Engineer: The target is a bacterial AAA+ ATPase domain-containing protein.

Target sequence: MTDLTPTETKERLKSLGLFGLLACWEQLADKPWLREVLAIEERERHKRSLERRIKNSRVAAFKPMTDFDWSWPKKIDREAVDDLFAPGFLATGHNAVLVGPNGVGKTMILKNVAHQAVVRGHTVRFSTASDMLADLATQDSSAALARRLRRYTVPALLCIDEVGYLSYDSRYADLLFEVVTRRYDAQKPILLSTNKAFADWGQVFPHAACVVTLVDRLVHRAEVIEIEAESYRLKEAKELSATRSKQRRTKKH

Starting minibinder sequence: MSLLDRAVDLLFELEADFGDEELREVRSFNPDFPPDADIDELEDYLDENLEDVPAIYDFFMRLKS

Folding the sequences together gives this model.
């Protein structure tokens, strides 16, 4: 704990909004408890600031990364995932893309990276692709759209979850292209999850002329992390289907 | 509309610096400003209350400096 000048202490009281204590400064200047009061109030201010920034990020509920089962996926590059948590990752301006089947923990990884970025003082926006694109698509004019795009293009980190979970029309492709292009030009990273290999993005955005350029800008300076696994539900359905097929063939003999 | 556009841009740029003290200061000159608003609600407030935008923009510019 360092000694503070009277000027520094009064500025801290003012910054905390403790105007009653500031008004009584002449009586309080040499009180030993004053530093403890400042420390308590500043800790609470920092806690509430953090809570507000987490709320604004839209990350919401998530399981901590310590709950991630590294043995569940058939293939995952743990070092590449760990690099997303490195302190300098956002400053690179590089994108990152998690590619893998649904239910393998992509959302959990995205949310943990996003939450850590918020804790480190960065602005973050988390959204599913469907929610973001629907939000942009409801804007009635080019001026309204340009303003709403700031929600997704100004934050230091944008996390887009579940690209390719649904198939989208060309308007949604154009909206995603606009987000990706503005962030590319500003060197602000996108962390994205998808269940589709990039070769299949023509299926995600059928009839969209911009898909090739969109993918090019998304991956130009990107870490692409492939996760191989089956969903438990899909694995169980495939096993049941194979069992039923065997039973039908056996009965027909 | 240009001023609104610039205010919204600053809102998202300054998100990390906008906390309880800043909210109290905005509310001191605009008492109807939402007391527990998240950033989307603050954006909506600006869109819905254009007469308040110049004063809020001036505050954001001071915060940026």
């Amino acid at each position: 704990m360092t000694d503070l000048t009277p000027t520094e202490t009064k500025e801290r009281l003012k910054s905390l909004g403790l105007f009653g204590l500031l008004a009584c400064w002449e009586q309080l200047a040499d009180k030993p408890w004053l530093r403890e009061v400042l420390a308590i109030e500043e800790r609470e201010r920092h806690k509430r600031s953090l809570e507000r920034r987490i709320k604004n990020s839209r990350v919401a509920a998530f399981k901590p990364m310590t709950d991630f089962d590294w043995s569940w996926p058939k293939k995952i590059d743990r070092e590449a995932v760990d690099d997303l948590f490195a302190p300098g990752f956002l400053a690179t301006g590089h994108n990152a893309v998690l590619v893998g089947p649904n239910g393998v923990g992509k959302t959990m990884i995205l949310k943990n990276v996003a939450h850590q970025a918020v804790v480190r003082g960065h602005t973050v926006r988390f959204s599913t692709a469907s929610d973001m694109l629907a939000d942009l698509a409801t804007q009635d004019s080019s001026a309204a759209l340009a303003r709403r795009l700031r929600r997704y293009t100004v934050p230091a980190l944008l996390c887009i979850d579940e690209v390719g979970y649904l198939s989208y029309d060309s308007r949604y492709a154009d909206l995603l292209f606009e987000v990706v292009t503005r962030r590319y030009d500003a060197q602000k990273p996108i962390l994205l999850s998808t269940n589709k290999a990039f070769a299949d993005w023509g299926q995600v955005f059928p009839h969209a002329a911009c898909v090739v350029t969109l993918v090019d800008r998304l991956v130009h300076r990107a870490e692409v992390i492939e996760i191989e696994a089956e969903s438990y539900r899909l694995k169980e359905a495939k096993e049941l289907s194979a069992t039923r097929s065997k039973q039908r063939r056996t009965k027909k003999h | 509309m240009s001023l609104l556009d610039r205010a919204v841009d600053l809102l998202f740029e300054l998100e990390a610096d906008f906390g309880d003290e800043e909210l109290r200061e905005v509310r001191s000159f605009n008492p109807d400003f939402p007391p527990d608003a998240d950033i989307d609600e603050l954006e909506d407030y600006l869109d819905e209350n254009l007469e308040d935008v110049p004063a809020i923009y001036d505050f954001f510019m001071r915060l940026k400096s």

Analyst: Every structure and effect here comes from computed predictions, not from measurement.

Engineer: Does p.Glu15Asp make this design a weaker binder of the target?

Analyst: Yes, it is predicted to be far weaker. Glu15, in the binder's first helix, hydrogen-bonds to target Asn56 and rests against both Asn56 and Thr123. Aspartate keeps the charge on a shorter side chain, but the variant has no reliable placement on the target, so contacts cannot explain the loss. The starting design remains the template.

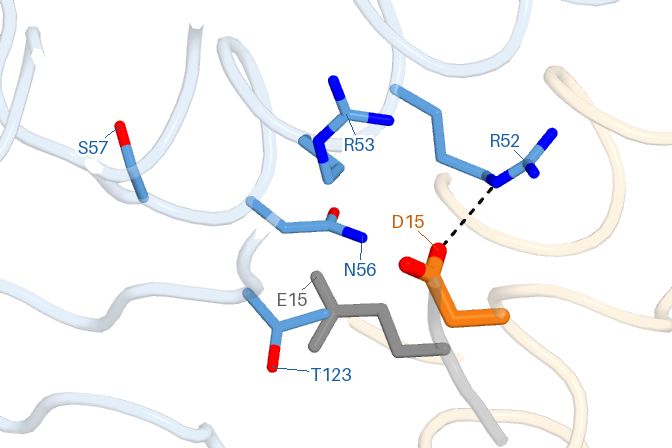
The p.Glu15Asp site, with the old side chain in gray, the new one in orange, and target Arg52, Arg53, Asn56, Ser57 and Thr123 in blue. Dashes in these pictures mark polar contacts in a single prediction; the description keeps to bonds found in a majority of the models.

Engineer: Rate p.Asp38Arg/p.Ile39Thr as a modification.

Analyst: Very harmful to predicted binding. The binder's loop residue Asp38 forms a salt bridge with target Arg58 and lies against Lys55, while binder Ile39, in the second helix, meets target Asn56 through packing and a backbone hydrogen bond. The variant cannot be positioned with confidence. Arginine may repel those basic neighbours and threonine may pack less well, but neither replacement can be blamed alone. Both are dropped.

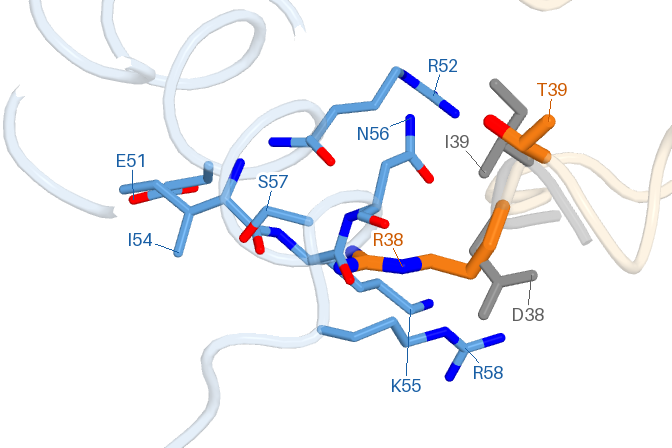
The p.Asp38Arg/p.Ile39Thr variant laid onto the template's pose, with target residues including Lys55, Asn56 and Arg58.

Engineer: Is complex formation favoured or disfavoured by p.Asp5Trp?

Analyst: Strongly disfavoured, in the prediction. Asp5, in the binder's first helix, sits against target Arg147 and pairs with its charge. With tryptophan, no dependable binding arrangement emerges. Losing the salt bridge, adding a bulky ring, or both could be responsible. Asp5 stays.

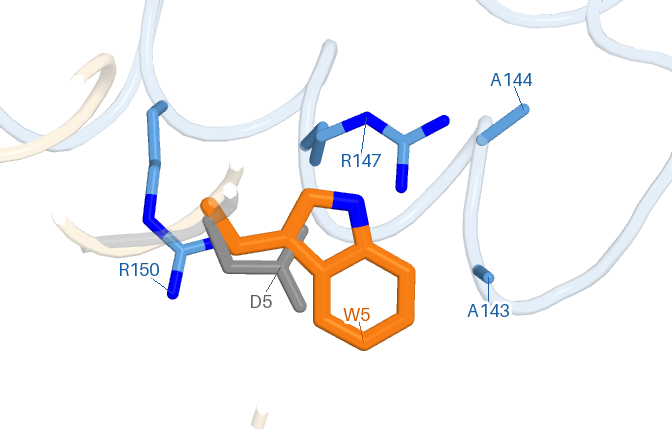
The p.Asp5Trp variant laid onto the template's pose, with target Ala143, Ala144, Arg147 and Arg150.

Engineer: Characterise the effect of p.Glu43Gln on binding.

Analyst: Favourable: predicted binding improves. Glu43, in the binder's second helix, forms salt bridges with target Arg148 and Arg151. Glutamine instead hydrogen-bonds to Arg151, lies against it, and bonds to the backbone of target Arg147. Unlike a carboxylate, an amide can donate a hydrogen bond, which may suit this spot. Binder Asp40 also gains a backbone hydrogen bond to target Arg151, while binder Asp9 loses its packing against target Arg150. This variant becomes the template.

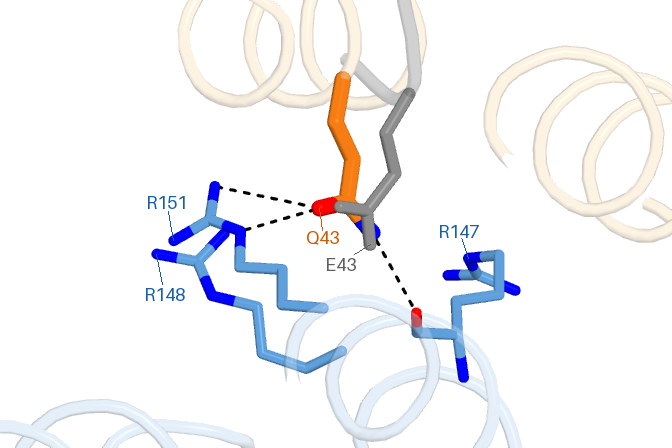
The p.Glu43Gln site with target Arg147, Arg148 and Arg151.

Engineer: Does p.Glu22Ile make the template a weaker binder?

Analyst: No, a stronger one, as modelled. Glu22, in the binder's first helix, only grazes target Arg45, and isoleucine makes no lasting contact. Nearby, binder Ala16 and Asp17 gain backbone hydrogen bonds to target Arg52 and Arg45 respectively, though some packing against target Thr123 and Arg58 is lost. The benefit seems indirect, perhaps from how this stretch settles against the target. Ile22 is carried forward.

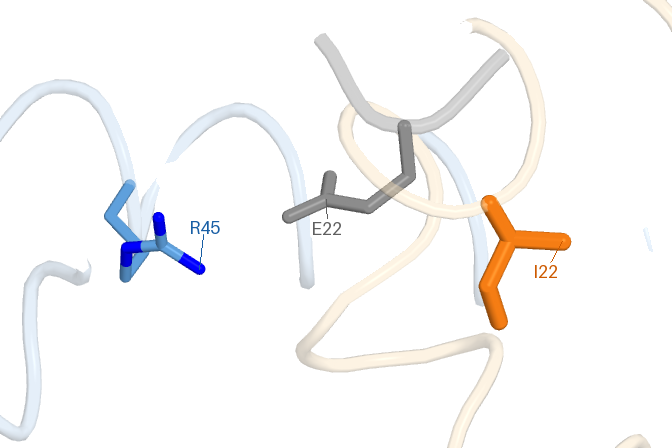
The p.Glu22Ile site with target Arg45.

Engineer: How would you rate p.Glu21Asp?

Analyst: Most likely neutral for predicted binding. Either acid at this position in the binder's first helix forms a salt bridge with target Arg45, so the shorter reach appears sufficient. The template keeps Glu21.

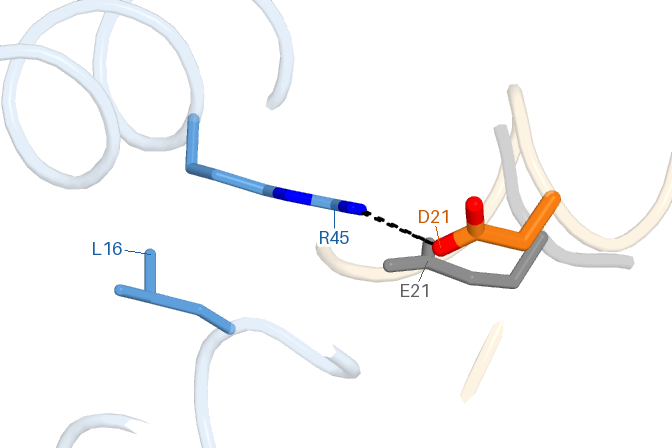
The p.Glu21Asp site with target Leu16 and Arg45.

Engineer: Is complex formation favoured or disfavoured by p.Asp9Glu/p.Gln43Asp?

Analyst: Neither; predicted formation is about the same. In the binder's first helix, Glu9 keeps the salt bridge to target Arg150 and adds packing. Binder Asp43 trades glutamine's hydrogen bonds for a salt bridge to target Arg151. Elsewhere, backbone hydrogen bonds from binder Glu15 and Ala16 disappear. Gains and losses may cancel, and neither replacement is kept.

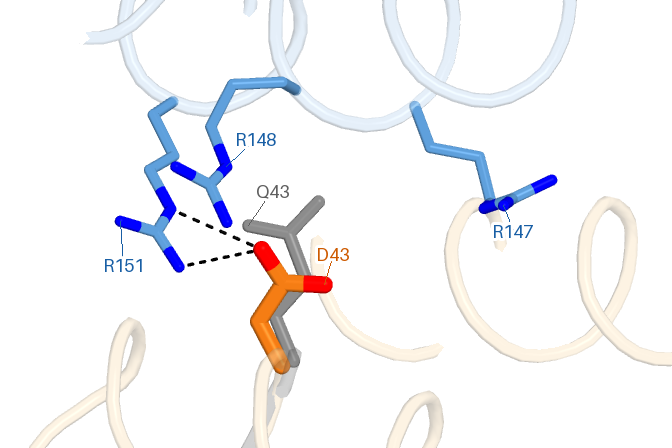
The p.Gln43Asp site with target Arg147, Arg148 and Arg151.

Engineer: Characterise the effect of p.Glu15Asn.

Analyst: Neutral: computed binding is essentially unaltered. Like glutamate, asparagine hydrogen-bonds to target Asn56 and makes a backbone hydrogen bond to target Arg52, although binder Asp20 stops resting against target Arg48. This suggests that position 15 needs no charge in the present template, which stays as it is.

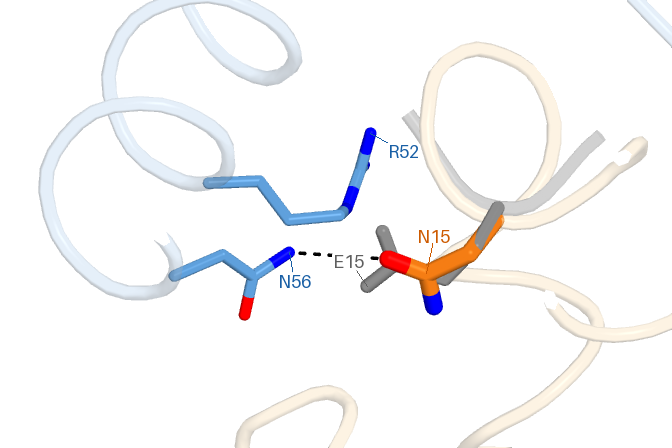
The p.Glu15Asn site with target Arg52 and Asn56.

Engineer: Does p.Asp9Gln weaken binding?

Analyst: No, predicted binding is about unchanged. The salt bridge to target Arg150 gives way to a hydrogen bond and packing with the same arginine, which may compensate. Binder Ala16 loses its packing against target Arg53. The template retains Asp9.

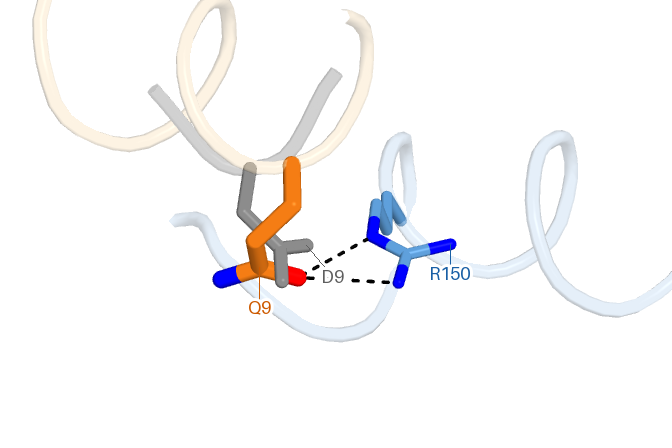
The p.Asp9Gln site with target Arg150.

Engineer: Rate p.Asp17Glu as a modification.

Analyst: Neutral, most likely, going by the prediction. Asp17, in the binder's first helix, has a hydrogen bond to target Ser49 and a backbone one to target Arg45. The longer glutamate gives up Ser49 but adds a salt bridge to Arg45 and a backbone bond to target Arg52. It looks like an even exchange, and it is not adopted.

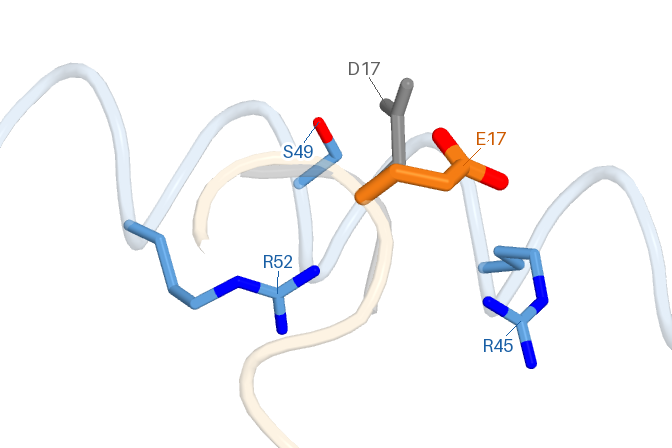
The p.Asp17Glu site with target Arg45, Ser49 and Arg52.

Engineer: Does p.Asp17Gln/p.Glu25Phe favour or disfavour the complex?

Analyst: Neither, as modelled. Binder Gln17 loses the bond to target Ser49 but retains the backbone bond to target Arg45, which apparently tolerates different side chains. Position 25, further along the binder's first helix, has no persistent target contact as either glutamate or phenylalanine. The template is unchanged.

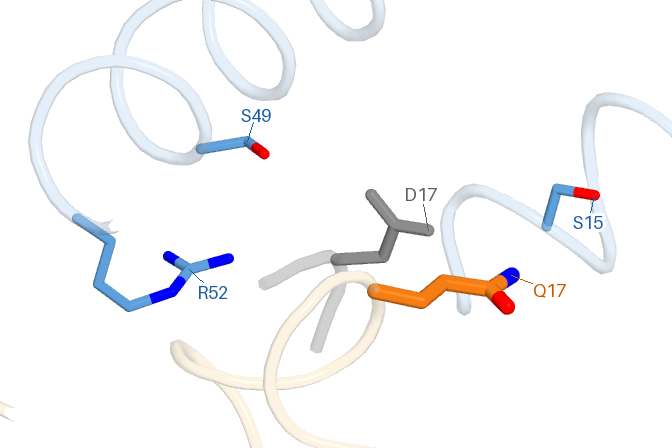
The p.Asp17Gln site with target Ser15, Ser49 and Arg52.

Engineer: Characterise the effect of p.Asp9Trp on binding.

Analyst: Neutral: expected binding hardly moves. Tryptophan cannot form aspartate's salt bridge, but it lies against target Arg150, and aromatic rings often pair well with arginine. That may offset the lost charge. Binder Ala16 again loses its packing with target Arg53. Asp9 stays in the template.

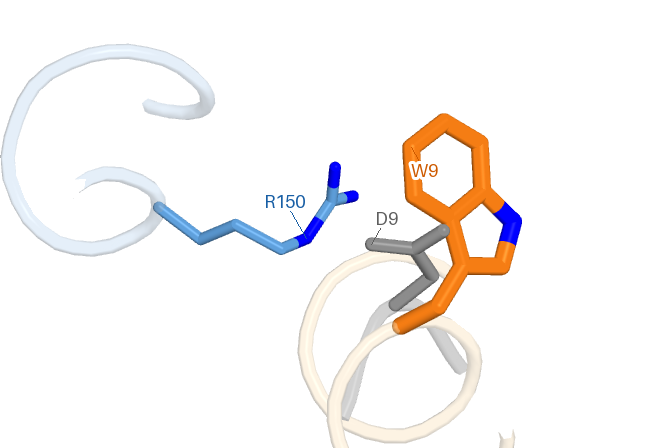
The p.Asp9Trp site with target Arg150.

Engineer: Does p.Asp9Trp/p.Gln43Glu make the template a weaker binder?

Analyst: Yes, weaker in the prediction. Binder Trp9 again rests on target Arg150. Binder Glu43 recovers its salt bridges to target Arg148 and Arg151, but glutamine's hydrogen bonds go, as does binder Asp40's backbone bond to Arg151. Since p.Asp9Trp alone is neutral, the return to glutamate is the likely cause. Even among arginines, an acid need not beat an amide. The pair is dropped.

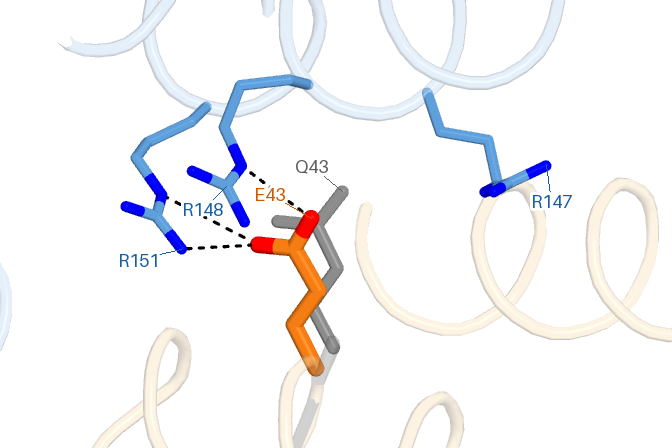
The p.Gln43Glu site with target Arg147, Arg148 and Arg151.

Engineer: Rate p.Glu15Asp/p.Leu23Val as a modification.

Analyst: Beneficial for predicted binding. Binder Asp15 keeps the hydrogen bond to target Asn56 and meets target Arg52 through a salt bridge in place of a backbone bond. In the same binder helix, Val23 just brushes Arg52, where leucine has no stable contact.

The surroundings shift too. Binder Phe18 settles against target Arg45, binder Glu21 gains a salt bridge to target Arg48, and binder Ala37 gains a backbone bond to Arg52. Meanwhile, binder Ala16 and Asp20 lose their bonds to Arg52. Since p.Glu15Asp alone is very damaging in the starting design, its effect seems to depend on Val23, the earlier replacements, or both. Neither new replacement can take sole credit, and both enter the template.

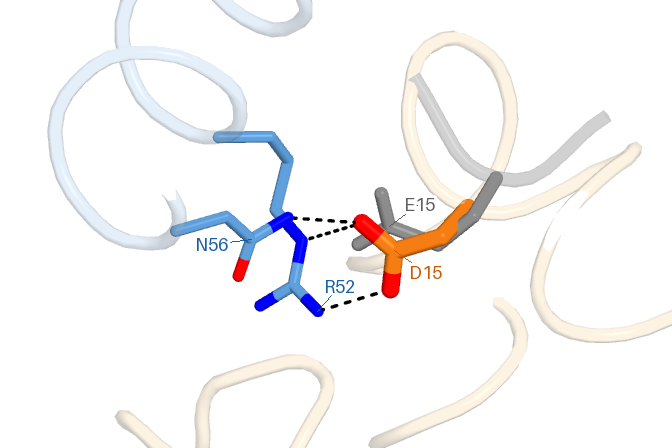
The p.Glu15Asp site with target Arg52 and Asn56.

Engineer: Is complex formation favoured or disfavoured by p.Met1Gln?

Analyst: Neither; computed formation is essentially unaffected. At the binder's amino terminus, outside the helices, neither residue holds a contact with the target, which probably explains it. Met1 stays.

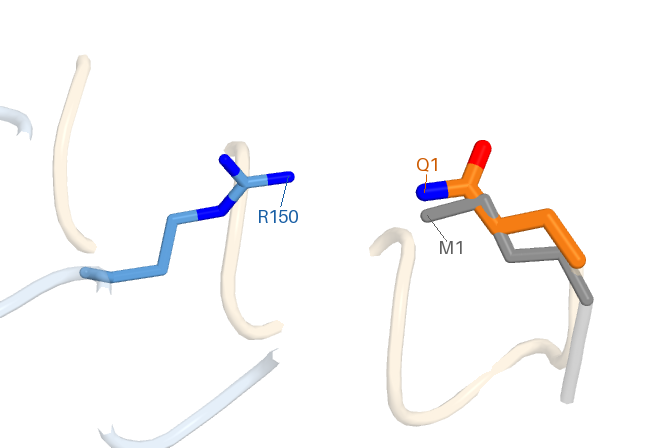
The p.Met1Gln site with target Arg150.

Engineer: Characterise the effect of p.Ala16Asp.

Analyst: Neutral: predicted binding is much the same. Ala16, in the binder's first helix, has a backbone hydrogen bond to target Ser49 and sits against target Arg53. Aspartate keeps both, adding a salt bridge to Arg53 and packing against target Thr123. The contacts do not explain why this brings no gain. The template keeps alanine.

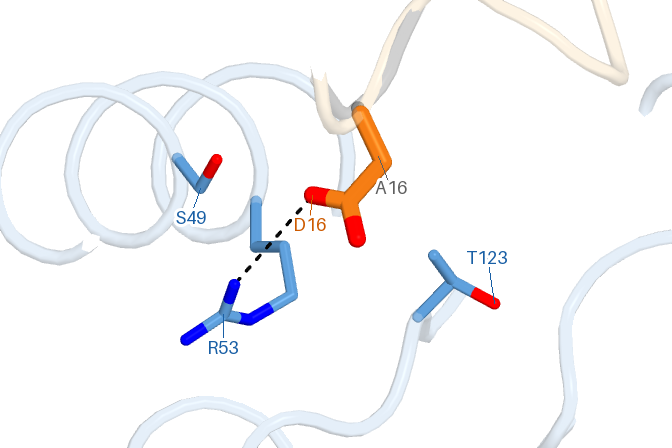
The p.Ala16Asp site with target Ser49, Arg53 and Thr123.

Engineer: Does p.Phe18Met weaken binding?

Analyst: No, modelled binding is about unchanged. Phe18, in the binder's first helix, rests against target Arg45, which methionine only skims. Binder Asp17 regains a hydrogen bond to target Ser49, possibly making up the difference. Phe18 is retained.

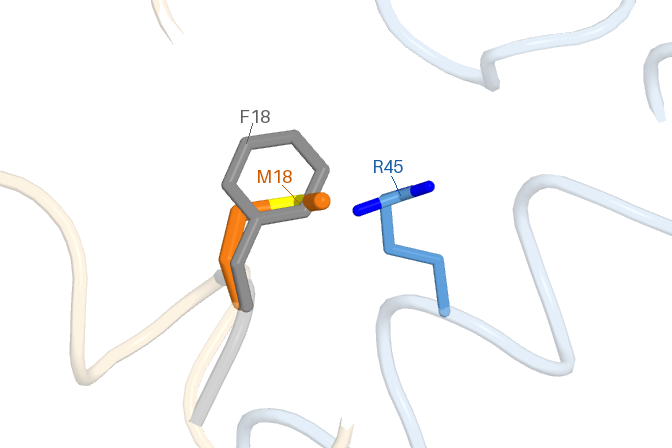
The p.Phe18Met site with target Arg45.

Engineer: How would you rate p.Phe18Gln?

Analyst: Most likely neutral, by the prediction. Glutamine scarcely reaches target Arg45, and binder Glu21 loses its salt bridge to target Arg48, while binder Asp17 again bonds to target Ser49. The aromatic ring appears dispensable, but the template stays unchanged.

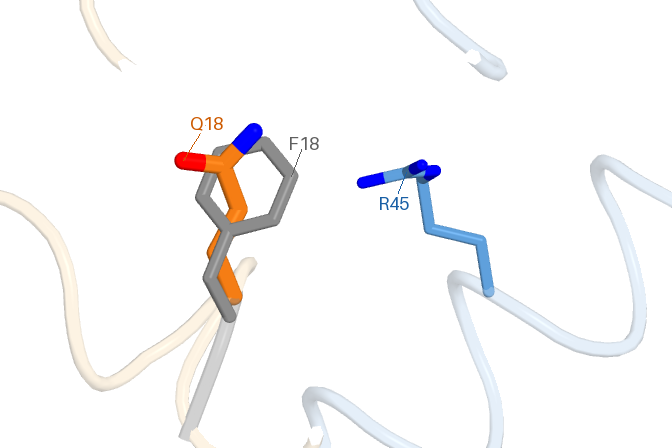
The p.Phe18Gln site with target Arg45.

Engineer: Which design ranks best overall?

Analyst: The one carrying p.Glu15Asp/p.Glu22Ile/p.Leu23Val/p.Glu43Gln. It is predicted to bind far better than the starting design, with a confidently modelled interface.

Its sequence: MSLLDRAVDLLFELDADFGDEIVREVRSFNPDFPPDADIDELQDYLDENLEDVPAIYDFFMRLKS

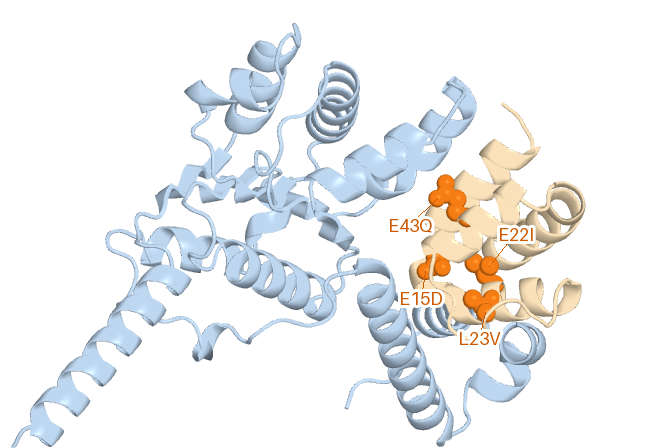
The whole complex, with the target in pale blue, the binder in pale orange and the side chains of p.Glu15Asp/p.Glu22Ile/p.Leu23Val/p.Glu43Gln as orange spheres.

Engineer: What does this target want from a binder?

Analyst: The predictions favour a largely acidic face against its arginine-rich surface. Binder Asp5 and Asp47 pair with target Arg147, binder Asp38 and Asp40 with target Arg58, binder Asp44 with target Arg148 and Arg151, and binder Glu21 with target Arg45 and Arg48. Binder Leu4, Val8, Phe12 and Ile39 supply nonpolar packing, though their individual contributions are untested.

At binder position 43, the predictions prefer a hydrogen-bonding glutamine to glutamate. Position 15 suits a polar side chain that reaches target Asn56, with aspartate favoured only in the design that also has Ile22, Val23 and Gln43. Ile22 seems to help without contacting the target steadily. Binder positions 9, 16, 17 and 18 tolerate the alternatives tried, and position 21 takes either acid.

The changes to avoid, as predicted, are tryptophan at binder position 5, arginine at 38 together with threonine at 39, glutamate at 43, and aspartate at 15 on its own in the starting design.